Nanobody mutations against the NrdH-redoxin of Auritidibacter: design review

The target was NrdH-redoxin from Auritidibacter, possibly one domain of a longer protein: MSTDDCAPDTPPPVLQVLVKSGCHLCEEAIATAEQIAEEFHVDCGVIDASLRPDLAERFVEEIPVLFVDGLQRDFWRIDTVRLRALLSARRPSSDRPSIEAE

The binder was a nanobody, and each chain is numbered sequentially from its first residue as shown: QVQLQESGGGLVQAGGSLRLSCAASGTTFSYNNVGWYRQAPGKEREFVAAISRRGSTEYADSVKGRFTISRDNAKNTVYLQMNSLKPEDTAVYYCAVSSTYRGDYRNPDYWGQGTQVTVSS

Folding the sequences together gives this model.
């Protein structure tokens, strides 16, 4: 676990995808977010709703949920044109809110 | 609720092999980092091996080359193949699951009950 999602002091990833078991769209959402994160040289993380019951409860009808800098920006199927536009306009090293800060 | 159940432990002679299994319910191992840890009597729990969501593996120096972690996503199960066992490997072995967005191996989110491995000389 020497990669980008392994260090305890690491800031949250720019992209995060909330997923759950038995979710038909979740693997596709993860793959899309990871591909675009690599394209823009930002980190992408996966949040298993089973390990975050607070998020599971808040977003029960919207999983998979895409977060950019801790803010919900898409759900179910990711709009790749919109995501690229968001990342192109993004200010580097601006706020790093975690989802729980919402 | 997340539940992790280890199995496959037992008594084995030095130089022997064991395969531990960790089956999960209430969580999906392929979304998470999964690790094996062990605790010998009177010692702190220590990291043994881990497999990331993306399949990268890491091992403690003391087991590198002897132990292999693997995952079967269809069975929601992680394995630890332990070869060339030594008396120093005697411990309770625990599996544990960690969120990928925190990456904190030292503080997994959920732990299994543990399975005893005893290596006799």

NrdH-redoxins are small proteins that pass electrons to ribonucleotide reductase. The part of the target facing the nanobody mixed greasy residues (Val19, Ile30, Val46, Ile47, Leu51) with acidic ones (Glu34, Asp48). In the starting model, the binder's first loop supplied Tyr31, which lay against Val19, Lys20, Ile30, Val46 and Asp48, and Asn32, which hydrogen-bonded to Asp48 and touched Leu51. From the second loop, Arg53 formed a salt bridge with Glu34. In the third, Thr100 hydrogen-bonded to the backbone of Val46, and Tyr101 met Ile47 and Arg52.

None of this has been tested at the bench: the structures and the outcomes alike are model predictions.

1. The first design carried two mutations, tyrosine 31 to tryptophan and arginine 106 to asparagine. Tyr31 covered the greasy patch described above and hydrogen-bonded to the backbone of Lys20; Arg106 had no steady contact. The pair was predicted to bind better than the start, and both mutations were carried forward. Trp31 kept the old neighbors, added Ser21 and hydrogen-bonded to Glu27, while Asn106 still touched nothing. The larger aromatic surface of tryptophan may have helped, though the two changes were not separated.

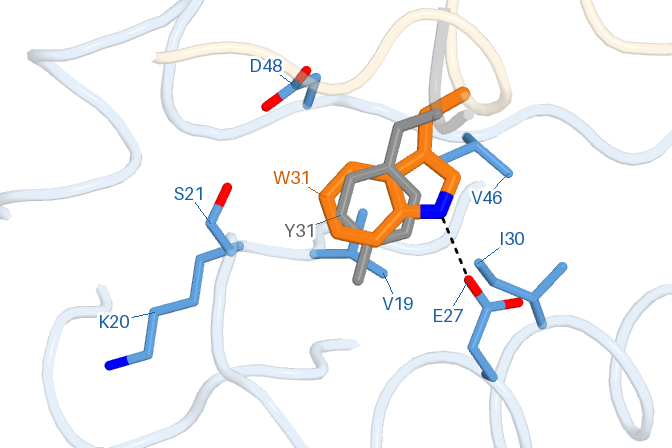
Tyrosine 31 to tryptophan beside target residues Val19, Lys20, Glu27, Ile30, Val46 and Asp48, with the old side chain in gray, the new one in orange and the target in blue. The close-ups each come from a single predicted structure, whose polar contacts are dashed; the text goes by what most predictions agree on, which may be fewer bonds.

2. Four mutations came next: arginine 54 to isoleucine, tyrosine 101 to threonine, glycine 103 to tryptophan and aspartate 104 to isoleucine. Arg54 had grazed Glu34 and Cys44, Tyr101 lay on Ile47 and hydrogen-bonded to Arg52, Gly103 was idle, and Asp104 brushed Ala7 and Pro8. This design scored below the best design so far, which was kept. The pose moved; Trp103 found Pro8, but Thr101 only skimmed Gln16 and Arg52, and neither isoleucine made steady contact. Threonine is much smaller than tyrosine, which may be part of the reason.

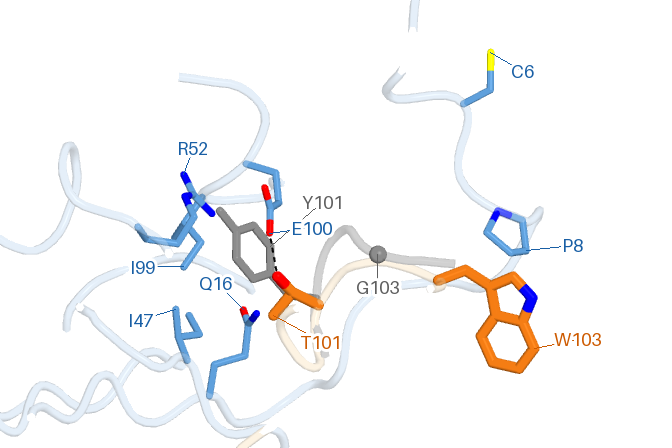
Tyrosine 101 to threonine and glycine 103 to tryptophan, near target residues Pro8, Gln16, Ile47 and Arg52.

3. A single mutation followed, asparagine 32 to leucine. Asn32 hydrogen-bonded to the target's Asp48 and rested against Leu51. The modelled interaction became far weaker, so asparagine stayed. The model no longer gave a trustworthy placement, leaving no new contacts to read. A likely reason is that leucine, being nonpolar, cannot hydrogen-bond to Asp48.

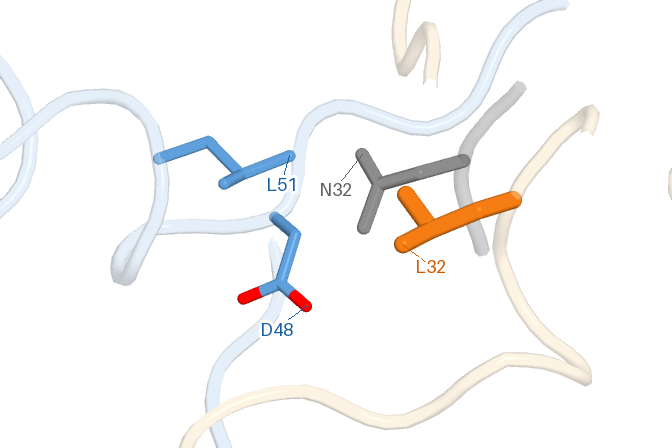
Asparagine 32 to leucine, facing target residues Asp48 and Leu51.

4. Threonine 100 to tyrosine was tried alone. The threonine side chain hydrogen-bonded to the backbone of Val46. The design scored level with the best design so far and was not adopted. In a shifted pose, Tyr100 had no steady contact, while the binder's Arg54 gained a salt bridge with Asp43. That new charge pairing may have made up for the lost hydrogen bond.

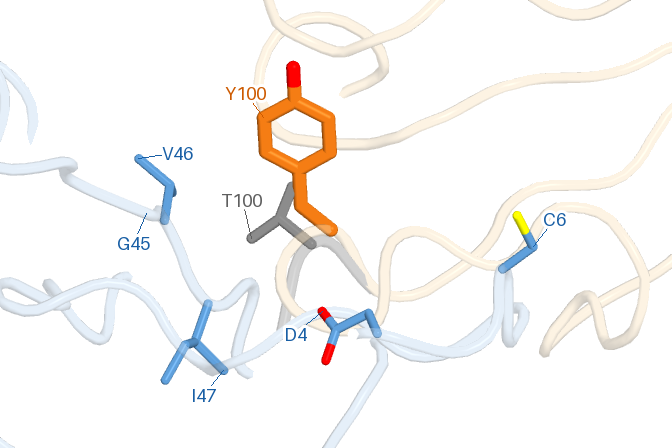
Threonine 100 to tyrosine, with target residues Cys6, Gly45, Val46 and Ile47.

5. This design combined threonine 27 to asparagine, asparagine 33 to phenylalanine, serine 52 to asparagine and serine 99 to glutamate. Thr27 hydrogen-bonded to Asp48 and Ser50, Ser99 grazed Leu51, and the other two were out of contact. It was predicted to bind far worse, and none of the four was kept. No reliable pose emerged. A charged glutamate is a poor match for greasy Leu51, but the blame cannot be assigned within the group.

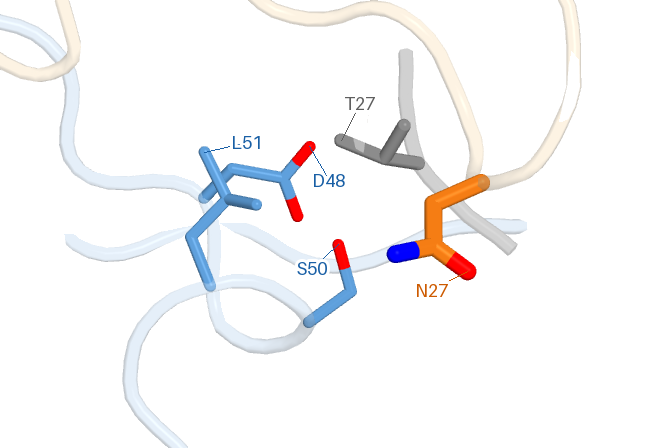
Threonine 27 to asparagine, near target residues Asp48, Ser50 and Leu51.

6. Tyrosine 101 to phenylalanine removed only a hydroxyl group. Tyr101 had rested on Ile47 and Arg52, with a hydrogen bond to Arg52. The prediction was essentially unchanged, and tyrosine remained. The pose shifted so that Phe101 lay against Pro13, Gly45 and Val46; Ser99 reached Leu51, but Thr100 lost its hydrogen bond to the Val46 backbone. The new greasy contacts may have balanced the lost polar ones.

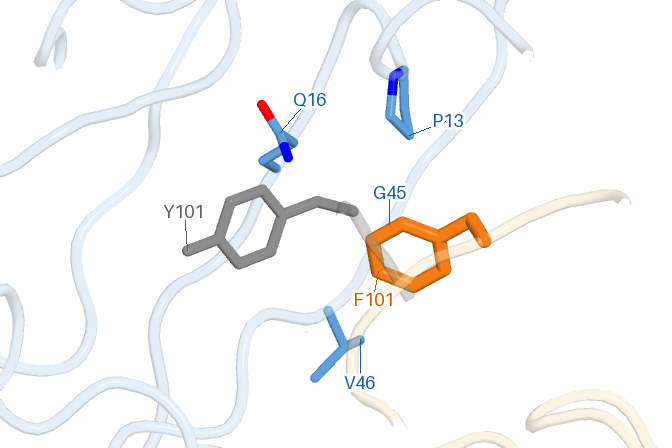
Tyrosine 101 to phenylalanine, the old binder laid onto the new pose, with target residues Pro13, Gln16, Gly45 and Val46.

7. Serine 52 to lysine was tested at a position with no steady target contact. The design came out on a par with the best design so far, which was retained. Although the pose moved, Lys52 touched nothing steadily either. A side chain that stays out of contact would be expected to matter little.

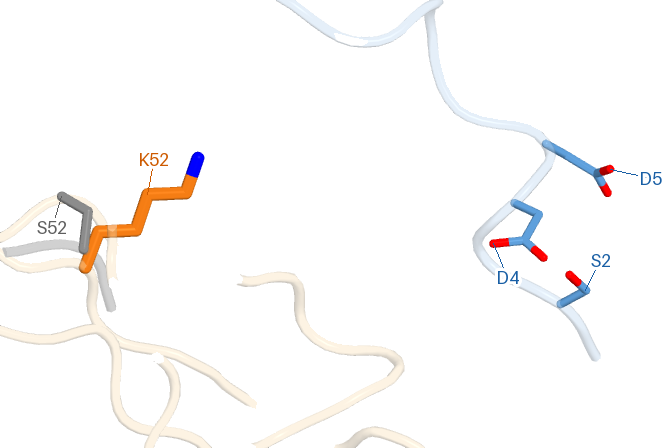
Serine 52 to lysine, with the nearby target residues Ser2, Asp4 and Asp5.

8. Here tryptophan 31 went back to tyrosine, alongside asparagine 32 to leucine, arginine 54 to lysine and serine 56 to arginine. Trp31 covered the patch from Val19 to Asp48 and bonded to Glu27, Asn32 held Asp48, Arg54 grazed Glu34 and Cys44, and Ser56 was free. The modelled interaction got weaker, and nothing was carried over. Tyr31 kept most of its neighbors and the Glu27 bond, and Lys54 formed a salt bridge with Glu34. Leu32 still touched Asp48 and Leu51 but without a hydrogen bond, and those from Gly26 and Thr27 to the target also went. Losing polar contacts around Asp48 probably outweighed the new salt bridge.

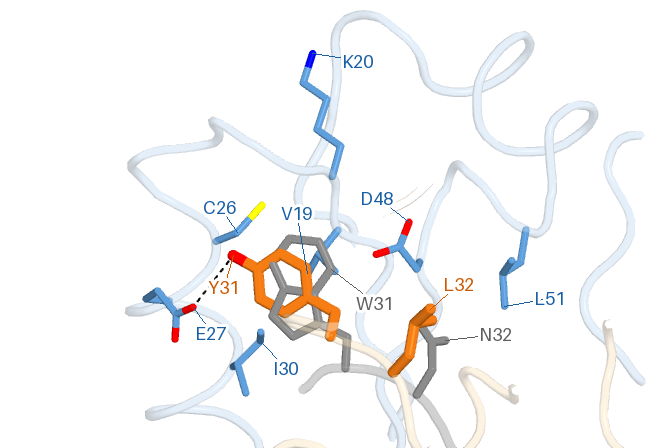
Tryptophan 31 to tyrosine and asparagine 32 to leucine, among target residues Val19, Lys20, Glu27, Ile30, Asp48 and Leu51.

9. Asparagine 32 to histidine offered another polar side chain in place of the one that bonded to Asp48 and lay on Leu51. It was predicted to bind worse, and asparagine was kept. His32 preserved both contacts, yet the pose shifted, Thr27 lost its hydrogen bond to Ser50, and the backbone of Thr28 lost its own to Asp48. The bulkier histidine may have disturbed its neighbors in the loop.

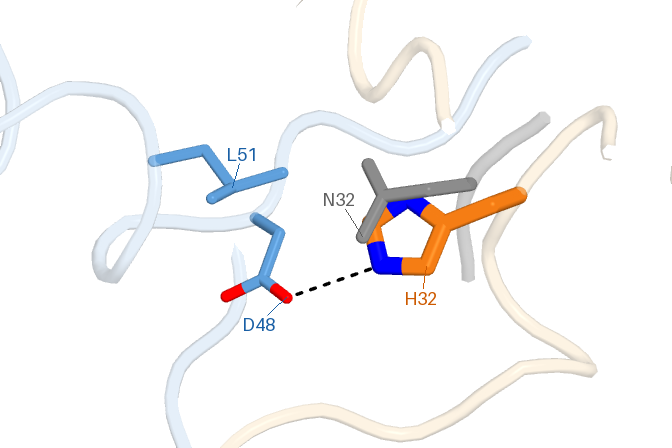
Asparagine 32 to histidine, facing target residues Asp48 and Leu51.

10. Four mutations were made together: asparagine 33 to arginine, arginine 54 to lysine, tyrosine 101 to leucine and glycine 103 to alanine. Tyr101 was on Ile47 and Arg52, Arg54 grazed Glu34 and Cys44, and the other two were idle. The design scored above the best design so far, so all four were carried forward. Leu101 settled against Ile47, Ile99 and Glu100 of the target, Lys54 against Asp4 and Ala103 against Pro8; Arg33 stayed out of contact. Ser52 also bonded to Asp4, while Thr27 lost Ser50. Leucine suits greasy Ile47 and lysine suits acidic Asp4, but the group hides each one's share.

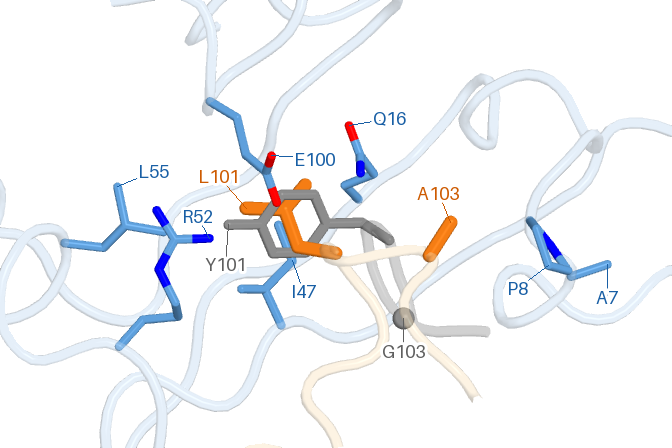
Tyrosine 101 to leucine and glycine 103 to alanine, near target residues Pro8, Ile47, Arg52 and Glu100.

11. On this new background came tryptophan 31 to tyrosine, asparagine 32 to leucine, serine 99 to valine and threonine 100 to tyrosine. Trp31 and Asn32 held their usual places, Ser99 lay on Leu51, and Thr100 touched Cys6 and bonded to the Val46 backbone. The design fell far below the best design so far, which stood. No dependable pose was found. Leucine's inability to hydrogen-bond to Asp48 is again a plausible contributor, alongside three other changes.

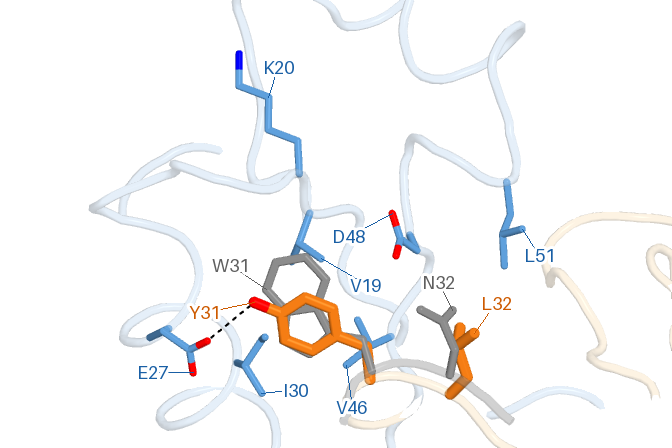
Tryptophan 31 to tyrosine and asparagine 32 to leucine, with target residues Val19, Lys20, Glu27, Ile30, Asp48 and Leu51.

12. The next set was threonine 28 to histidine, serine 98 to isoleucine, threonine 100 to isoleucine and leucine 101 to valine. Thr28 grazed Ser21 and Asp48, Ser98 grazed Leu51, Thr100 bonded to the Val46 backbone, and Leu101 covered Ile47, Ile99 and Glu100. The combination was predicted to bind far worse and was dropped. His28 rested on Ser21, Ile98 touched nothing steadily, Ile100 only skimmed Val46 and Ile47, and Val101 kept Ile47 alone. Isoleucine cannot replace threonine's hydrogen bond, and valine is smaller than leucine; either could have contributed.

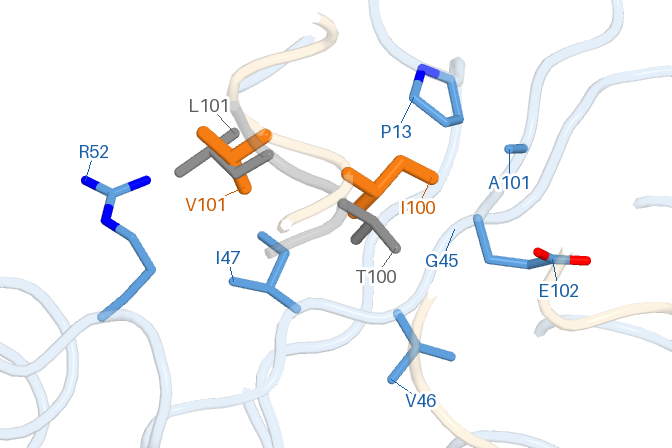
Leucine 101 to valine and threonine 100 to isoleucine, near target residues Pro13, Val46, Ile47 and Arg52.

13. Threonine 27 to serine was paired with serine 56 to proline. Thr27 hydrogen-bonded to Asp48, and Ser56 grazed Ser2 and Asp4. The pair scored below the best design so far, and neither mutation was kept. Ser27 retained the Asp48 bond, Pro56 had no steady contact, and in the shifted pose Ser52 and Lys54 let go of Asp4. The contacts do not settle which change did the harm.

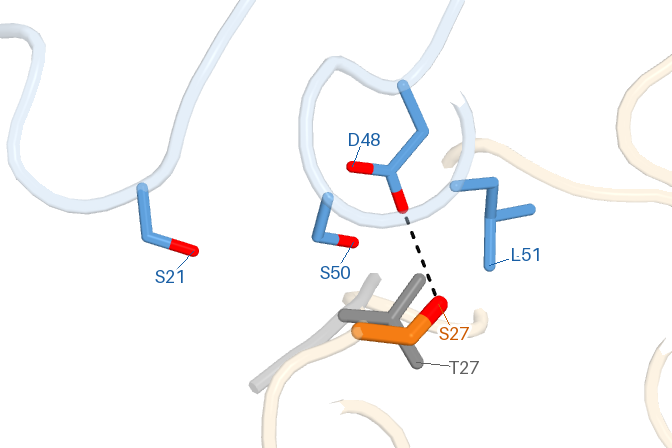
Threonine 27 to serine, with target residues Ser21, Asp48, Ser50 and Leu51.

14. Arginine 53 to alanine was combined with threonine 100 to valine, alanine 103 to tyrosine and tyrosine 110 to tryptophan. Arg53 paired with Glu34, hydrogen-bonded to the Cys44 backbone and lay on Gly45 and Val46. Thr100 bonded to the Val46 backbone, Ala103 met Pro8, and Tyr110 met Leu51. The modelled interaction was much weaker, and all four were set aside. The model gave no pose worth interpreting. Alanine has no charge to offer Glu34, a probable part of the loss.

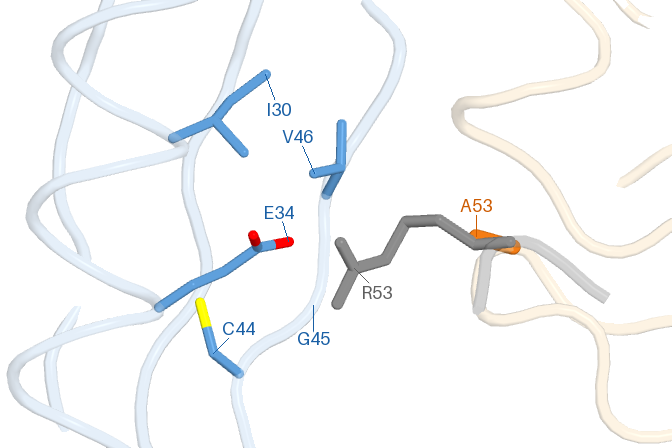
Arginine 53 to alanine, near target residues Ile30, Glu34, Cys44, Gly45 and Val46.

15. Arginine 102 to asparagine was made alone, at a position without steady target contact. It was predicted to bind better, and Asn102 was carried forward. The new side chain touched nothing either; Trp31 let go of Ser21, and Ser52 let go of Asp4. These contacts do not explain the gain.

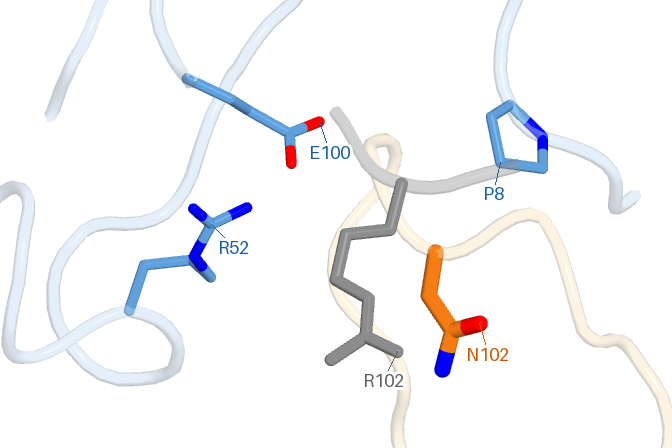
Arginine 102 to asparagine, with the nearby target residues Pro8, Arg52 and Glu100.

16. Arginine 53 to tyrosine replaced the side chain that formed a salt bridge with Glu34, bonded to the Cys44 backbone and rested on Val46. The design scored below the best design so far, and arginine stayed. Tyr53 still hydrogen-bonded to Glu34 and lay on Gly45 and Val46, but the salt bridge and the Cys44 bond were gone. Neutral tyrosine cannot match arginine's charge, which probably cost affinity in the model.

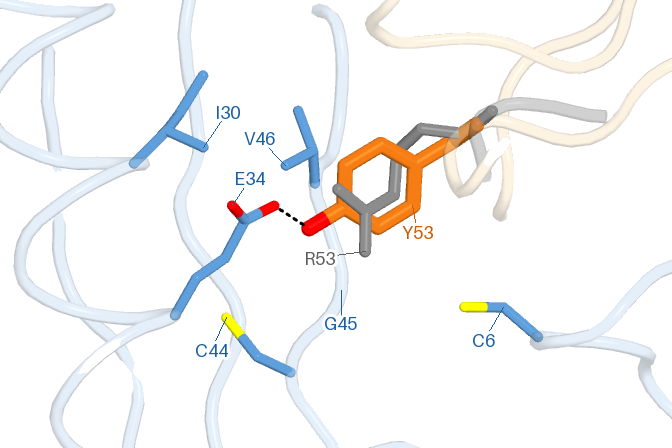
Arginine 53 to tyrosine, facing target residues Glu34, Cys44, Gly45 and Val46.

17. Tryptophan 31 to tyrosine, leucine 101 to tyrosine and asparagine 102 to arginine restored three starting residues, and serine 98 to alanine was added. Trp31 spanned Val19 to Asp48 and bonded to Glu27, Leu101 lay on Ile47 and Glu100, Ser98 grazed Leu51, and Asn102 was free. The design was predicted to bind far worse, and the best design so far was kept. Tyr31 swapped the Glu27 bond for one to the Lys20 backbone and lost Cys26; Tyr101 left Ile47 for fleeting touches elsewhere, and Arg102 merely brushed Pro8. Reduced greasy contact at 31 and 101 may explain part of it.

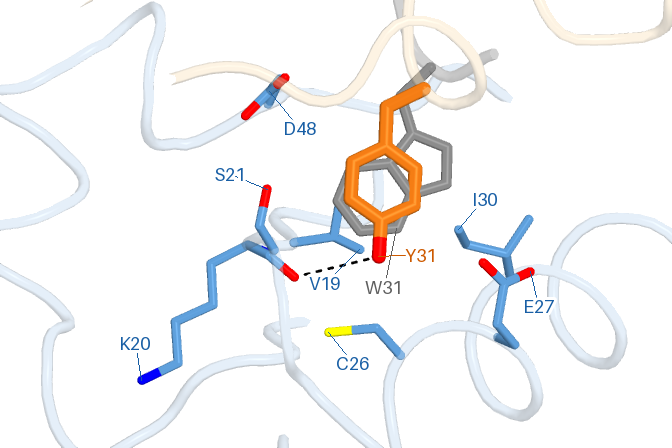
Tryptophan 31 to tyrosine, among target residues Val19, Lys20, Cys26, Glu27, Ile30 and Asp48.

18. This design held tryptophan 31 to arginine, glutamate 58 to aspartate, leucine 101 to phenylalanine and alanine 103 to valine. Trp31 and Leu101 were placed as before, while Glu58 grazed Cys6 and Ala103 grazed Pro8. It scored far below the best design so far, and none of its mutations was adopted. No credible pose came back. Arginine lacks tryptophan's aromatic surface and would bring a positive charge close to Lys20, a likely problem, though not an isolated one.

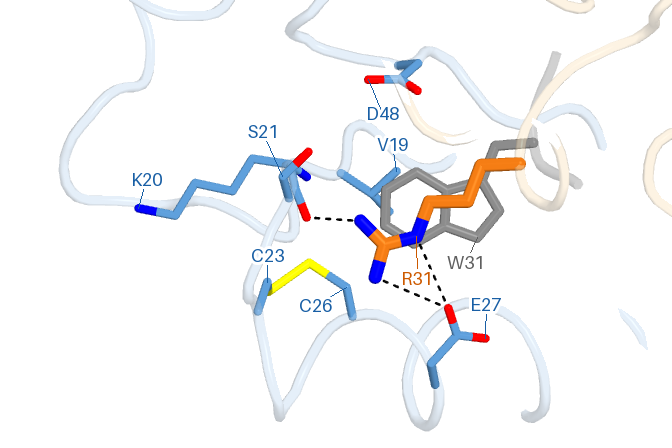
Tryptophan 31 to arginine, near target residues Val19, Lys20, Cys26, Glu27 and Asp48.

The best design overall was therefore the one reached with asparagine 102. It differs from the start by Trp31, Arg33, Lys54, Leu101, Asn102, Ala103 and Asn106, and is predicted to bind far better, with a confidently modelled interface: QVQLQESGGGLVQAGGSLRLSCAASGTTFSWNRVGWYRQAPGKEREFVAAISRKGSTEYADSVKGRFTISRDNAKNTVYLQMNSLKPEDTAVYYCAVSSTLNADYNNPDYWGQGTQVTVSS

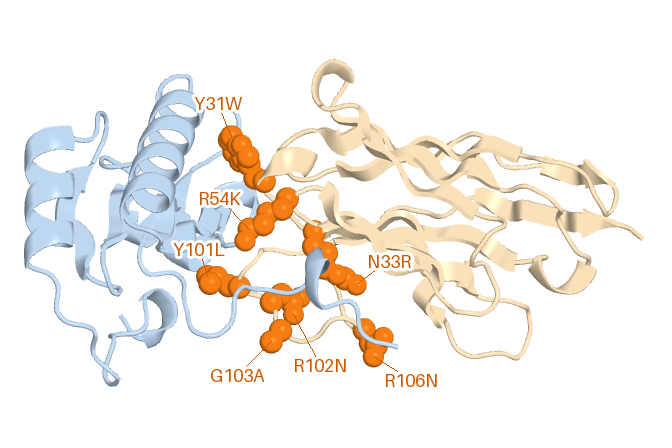
The whole final complex, target in pale blue and binder in pale orange, with the side chains that differ from the start shown as orange spheres.

What the predictions favor on this target is a polar and charged frame around greasy contacts. The clearest lessons come from single mutations. Position 32 wants asparagine, beside Asp48 and Leu51: leucine was far worse alone, and histidine was worse despite keeping the contacts. Position 53 wants arginine, whose charge answers Glu34; tyrosine was a poorer substitute. Asparagine at 102 helped for reasons the contacts do not show.

Other lessons are less certain because changes came together. Position 31 favors a broad aromatic side chain over Val19, Ile30 and Val46; tryptophan is in the best design, and every design that replaced it did worse. Position 101 appears to want a greasy side chain on Ile47. Leucine is in the best design, and phenylalanine matched tyrosine when tested alone, whereas threonine and valine appeared only in weaker groups. Threonine at 27 is worth keeping for its bond to Asp48, as is small serine at 99 beside Leu51. Threonine at 100 bonds to the Val46 backbone, but tyrosine there cost nothing on its own, so that bond looks helpful rather than essential.

The things to avoid are nonpolar side chains facing Asp48, loss of the positive charge facing Glu34, and several simultaneous changes to residues already in contact.